# Fitting a minibinder to exposed strand edges

An exposed strand edge poses a double chemical problem. Its backbone offers hydrogen bonds in a fixed geometry, while the side chains around it mix oily surface with charge, and a binder must accommodate both. Here the site belonged to a gamma-butyrobetaine hydroxylase-like N-terminal domain-containing protein from Alphaproteobacteria.

The target sequence: MIPENVILSENKKEITLDYGASSSIMSAEFLRVNSPSAEVKGHSPEQKKLVSGKKDVTVKSIELVGNYAIRLIFSDDHSTGIYTWRYLQDLFRGKDKVWKEYLSELEKKGLSR

The starting 63-residue minibinder: MKVIFRRIRGGWAVIFREPDDDEDDVYYLRYDDEGRRRPRIVYRERREPSPKARAFLRRLLGQ

In silico complex, binder last:
Amino acid sequence: MIPENVILSENKKEITLDYGASSSIMSAEFLRVNSPSAEVKGHSPEQKKLVSGKKDVTVKSIELVGNYAIRLIFSDDHSTGIYTWRYLQDLFRGKDKVWKEYLSELEKKGLSR
Amino acid sequence: MKVIFRRIRGGWAVIFREPDDDEDDVYYLRYDDEGRRRPRIVYRERREPSPKARAFLRRLLGQ
Repeated sequence: MIPENVILSENKKEITLDYGASSSIMSAEFLRVNSPSAEVKGHSPEQKKLVSGKKDVTVKSIELVGNYAIRLIFSDDHSTGIYTWRYLQDLFRGKDKVWKEYLSELEKKGLSR
Repeated sequence: MKVIFRRIRGGWAVIFREPDDDEDDVYYLRYDDEGRRRPRIVYRERREPSPKARAFLRRLLGQ
């Protein structure tokens, strides 16, 4: 489902996907640490990297990729993640679980946000 | 400044909204049929963009 609006907040720390009847809000930090780029996801689940220290990251720009995705350009210059509309929906639907697991992994490794 | 990408027929509009401004800056964008990375502006409302909007547009347009 393609959103009717993609909204970058004034402080650049939140993206809202507006589908008309529903909407989703995800933080720049959440999107950054779950970037679908090869740098973050690797080539298999076992290669997924635990990205830390992104608490203050912002989104500098948004690029449309064909009719199927957006690319996010972050304040730390990470720009290689292409977020399909489906990936964004799946990510939001699982947001609470994904975030809880992320914080747990940070704690296990002695890393911080 | 809030930045809104609004889906329209044939493309997208980018809208720059300031909390203290009565009017939005609106730019209508066209991407090539093959979905190329850089859009071009095909129409804009008649006024100069704010410095923040100009900076954002330069990044978006690859300028």

All structures were modelled, so every effect on binding should be read as a prediction, not a measurement. Each candidate was compared with the best design so far, its parent, and every change was made in the binder.

## 1. Position 59

R to L at position 59 left the prediction level. In the binder's helix, arginine had only grazed the target's K60 and S61, and leucine did the same. The parent stayed.

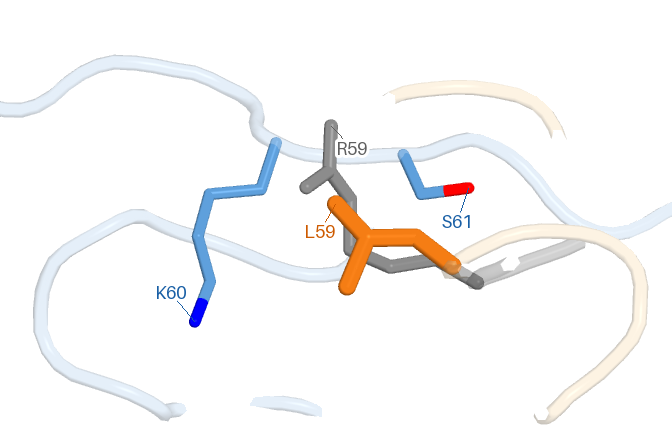
R to L at position 59 near target K60 and S61, with the old side chain gray, the new one orange and target residues blue. Only one of the repeated predictions is pictured each time, with dashes for its possible hydrogen bonds; some don't hold up in repeat predictions, and the text doesn't count them.

## 2. Position 41

I to L at position 41 tied with the parent in silico and was not kept. Neither isomer, on the binder's fourth strand, held a contact with the target, although nearby loop contacts shifted.

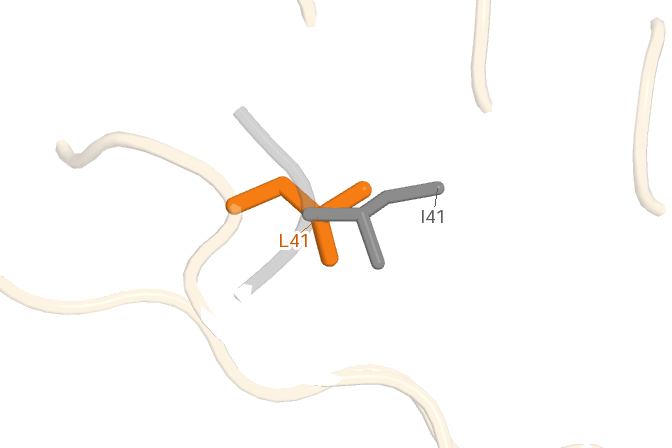
I to L at position 41, with no target residue close enough to draw.

## 3. Positions 1, 5, 7 and 59

This candidate combined M to Y at position 1, F to L at position 5, R to K at position 7 and R to M at position 59, and came out even in the prediction.

Tyrosine added packing against target K12, and leucine traded target L64 for V6. Lysine preserved arginine's contacts, while methionine settled against target S61 and I73. Individual effects may have been small or may have cancelled. The parent stayed.

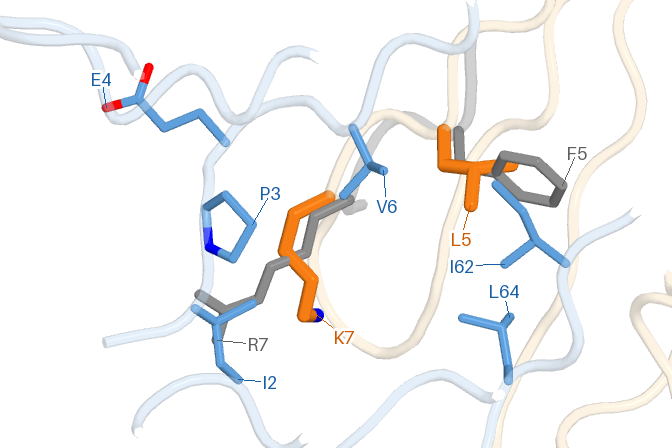
F to L at position 5 and R to K at position 7, with target I2, P3, E4, V6, I62 and L64.

## 4. Position 37

R to A at position 37 made no appreciable predicted difference and was set aside. This loop arginine had formed a salt bridge with target E63, but also sat near the positive target R71. Alanine removed an attraction and a repulsion together, perhaps an even trade while binder R38 still paired with E63.

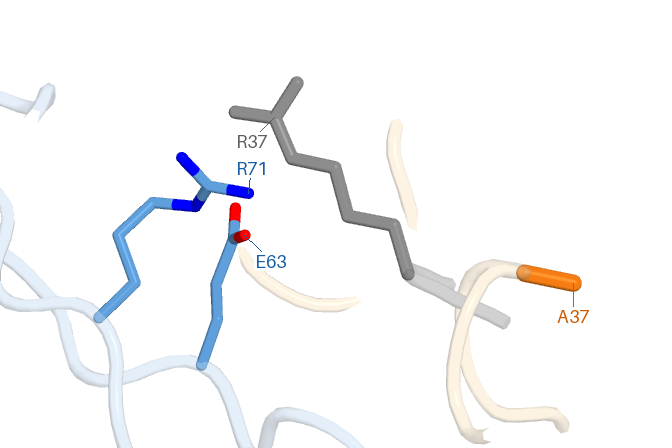
R to A at position 37, with target E63 and R71.

## 5. Position 5

F to N at position 5 brought a large predicted loss. On the binder's first strand, phenylalanine had made a backbone hydrogen bond with target V6 and rested against target I62 and L64. The candidate had no reliable modelled placement, but a polar amide probably suited that oily patch poorly.

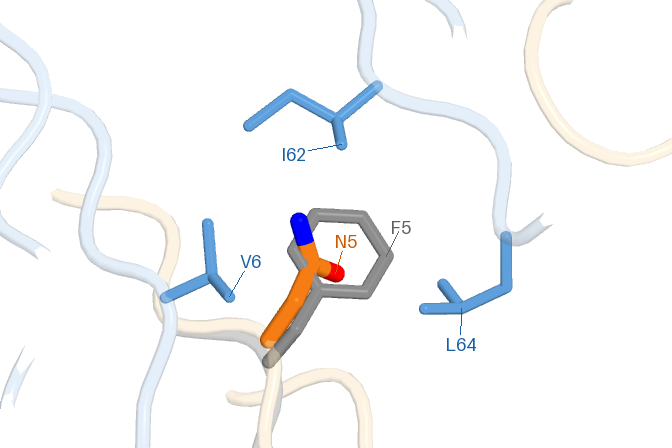
F to N at position 5, overlaid on the parent's pose, with target V6, I62 and L64.

## 6. Position 1

M to K at position 1 underperformed in silico. The terminal residue kept its backbone hydrogen bond to target K12. Elsewhere, binder R37 lost its salt bridge, and binder L60 gained packing against target E63 and L64. Repulsion between the two lysines was conceivable, but the contacts did not establish it.

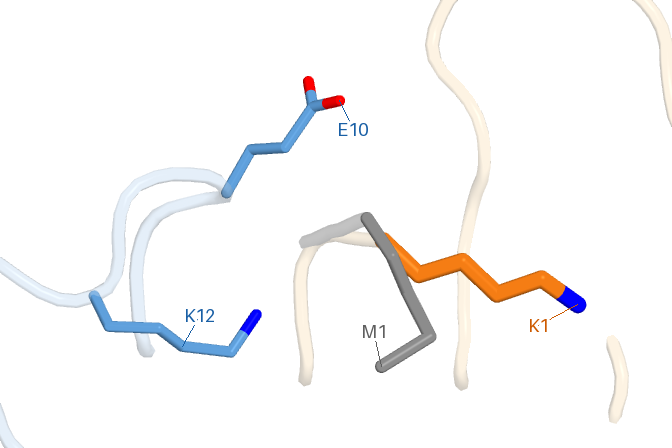
M to K at position 1, with target E10 and K12.

## 7. Position 1

M to H at position 1 came out behind in the prediction. Again the bond to target K12 survived and the bridge from binder R37 to target E63 disappeared. Since candidate 4 had shed that bridge harmlessly, the contacts left this result unexplained.

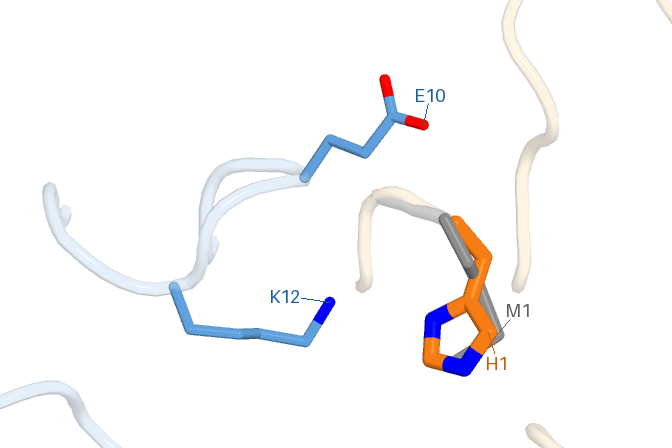
M to H at position 1, with target E10 and K12.

## 8. Position 37

R to K at position 37 matched the parent in silico. Lysine kept the positive charge but only brushed target E63, again suggesting that this salt bridge was dispensable here. The starting design remained the parent.

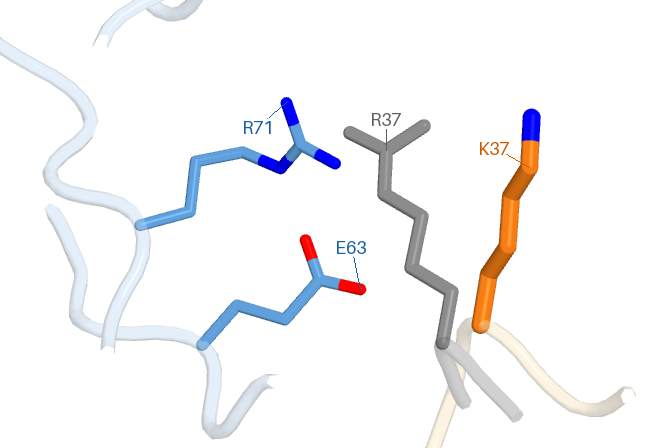
R to K at position 37, with target E63 and R71.

## 9. Position 38

R to H at position 38 produced a predicted gain and became the new parent. The loop arginine's salt bridge with target E63 gave way to a glancing contact, while binder F56, in the helix, gained packing against target L8. The shorter, largely neutral histidine may have let the binder settle differently.

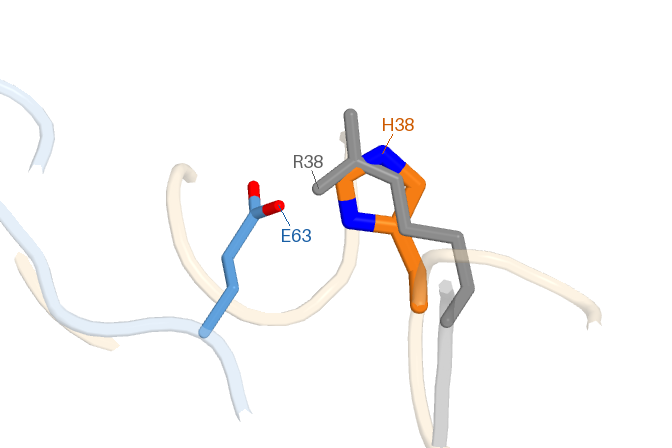
R to H at position 38, with target E63.

## 10. Position 5

With F to D at position 5, the candidate fell far behind in the prediction and could not be placed with confidence. Phenylalanine had covered target I62 and L64, and stripping water from a carboxylate to bury it there would be costly. Like asparagine, aspartate pointed to a need for a nonpolar side chain.

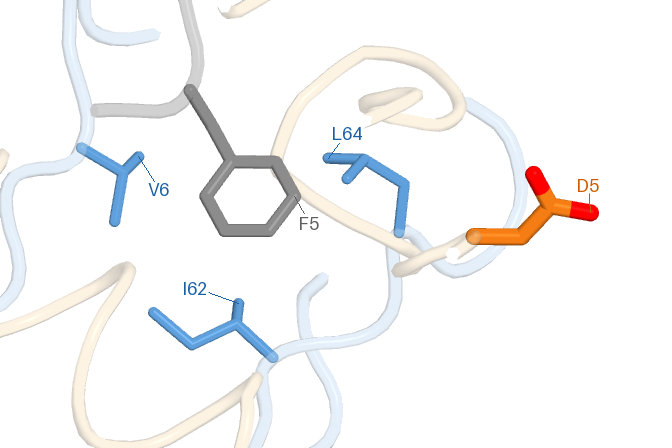
F to D at position 5, overlaid on the parent's pose, with target V6, I62 and L64.

## 11. Position 37

R to N at position 37 gave a predicted loss. Arginine had packed against target E63 and paired with its charge, whereas asparagine scarcely reached target E63 or R71. Alanine and lysine had been tolerated while binder R38 supplied a second bridge, so R37 may have mattered more in this parent.

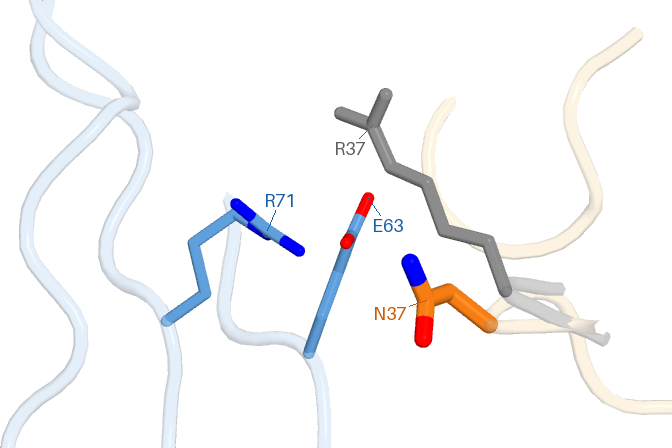
R to N at position 37, with target E63 and R71.

## 12. Position 5

F to L at position 5 outperformed the parent in silico and was carried forward. Leucine kept the backbone bond to target V6 and packed against that residue instead of I62 and L64. Binder Y31 moved from target L64 to G66 and N67, hydrogen-bonding to the G66 backbone.

A smaller, still oily side chain plausibly allowed a better fit. Candidate 3 had contained this change without a predicted gain, but alongside three others and with R38 still present.

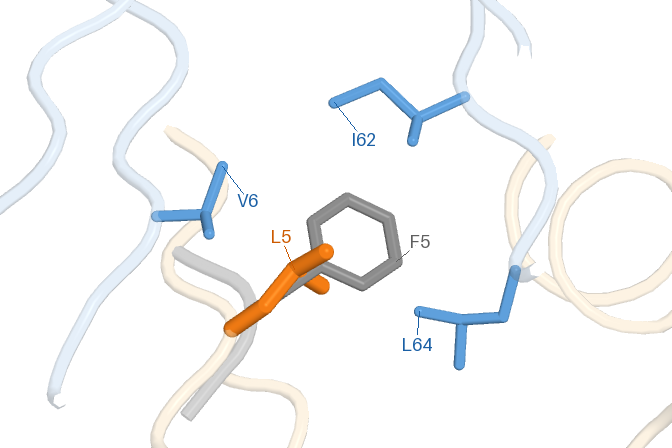
F to L at position 5, with target V6, I62 and L64.

## 13. Positions 7, 31, 59 and 60

Together, R to S at position 7, Y to K at position 31, R to H at position 59 and L to M at position 60 caused a large predicted loss.

Serine kept the backbone bond to target E4 but no longer reached target I2. Lysine gave up tyrosine's hold on target G66. In this parent, binder R59 had bridged to target E63 and lain against I73, and histidine did neither. Binder L60 had both packed against and formed backbone bonds with target I62 and L64, whereas methionine only skimmed that strand. No single change could be assigned the blame.

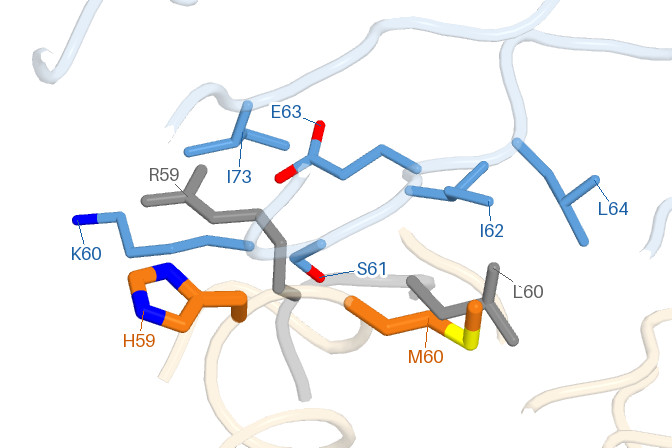
R to H at position 59 and L to M at position 60, with target K60 through L64 and I73.

## 14. Positions 2, 25, 36 and 37

Together, K to I at position 2, D to L at position 25, R to A at position 36 and R to E at position 37 came out ahead in the prediction. All four were kept.

Lysine had lain against target I7 and made a backbone bond to target E10, whereas isoleucine packed against E10. Position 25 had no lasting target contact either way, and alanine merely grazed target G66. Position 37 had by now exchanged its salt bridge for a backbone bond to G66, which glutamate retained.

Elsewhere, binder R7 gained a hydrogen bond to the target's I2 backbone, while binder M1 and H38 lost theirs to target K12 and E63. The responsible change was not isolated.

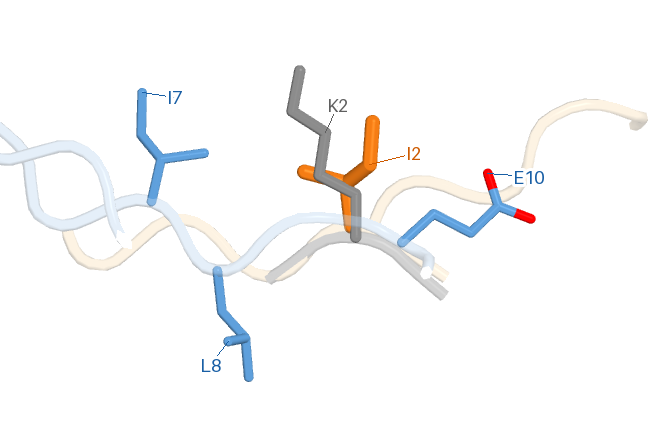
K to I at position 2, with target I7, L8 and E10.

## 15. Positions 3, 31, 36 and 62

The candidate with V to I at position 3, Y to D at position 31, A to R at position 36 and G to R at position 62 underperformed badly in silico.

Isoleucine added packing against target L8, and neither arginine engaged the target firmly. Aspartate lost tyrosine's packing and hydrogen bond at target G66, and binder E37 also let go of G66. Both candidates that replaced Y31 fared very poorly, which suggested its importance without isolating it.

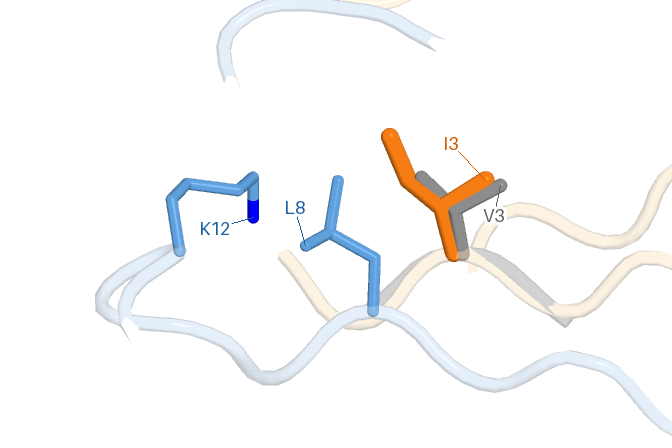
V to I at position 3, with target L8 and K12.

## 16. Position 36

A to L at position 36 led to a predicted loss, so the parent stayed. Both loop residues only brushed target G66, and binder L5 gained packing against target I62. These contacts offered no clear explanation.

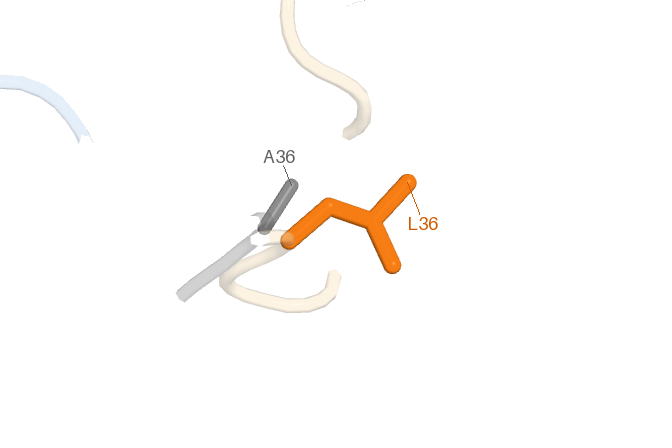
A to L at position 36, with no target residue close enough to draw.

## What this target wants from a binder

Candidate 14 was the best design, far ahead of the start in the prediction and with a confidently modelled interface. It carried I2, L5, L25, A36, E37 and H38.

Its sequence: MIVILRRIRGGWAVIFREPDDDEDLVYYLRYDDEGAEHPRIVYRERREPSPKARAFLRRLLGQ

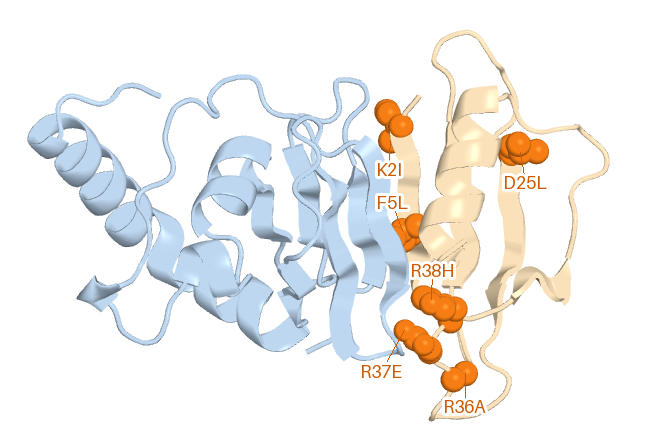
The final complex, with the target pale blue, the binder pale orange and side chains that differ from the start as orange spheres.

The predictions favored backbone pairing along two stretches of the target. Binder V3, L5 and R7 bonded to target L8, V6 and E4, while binder L60 and E37 bonded to target I62, L64 and G66.

Around those bonds, they favored nonpolar packing, most clearly leucine at position 5. The best model also placed aromatic binder W12 against target I2, V6, L64 and W85, and binder F56 against target L8, S61 and I62, though neither was varied. Histidine was preferred to arginine at position 38. Tyrosine at 31, leucine at 60 and long side chains at 7 and 59 looked useful, on the weaker evidence of grouped changes.

The predictions disfavored asparagine or aspartate at position 5, lysine or histidine at position 1, and leucine in place of alanine at position 36. Salt bridges to target E63 appeared to matter only in some contexts, and the best design had none.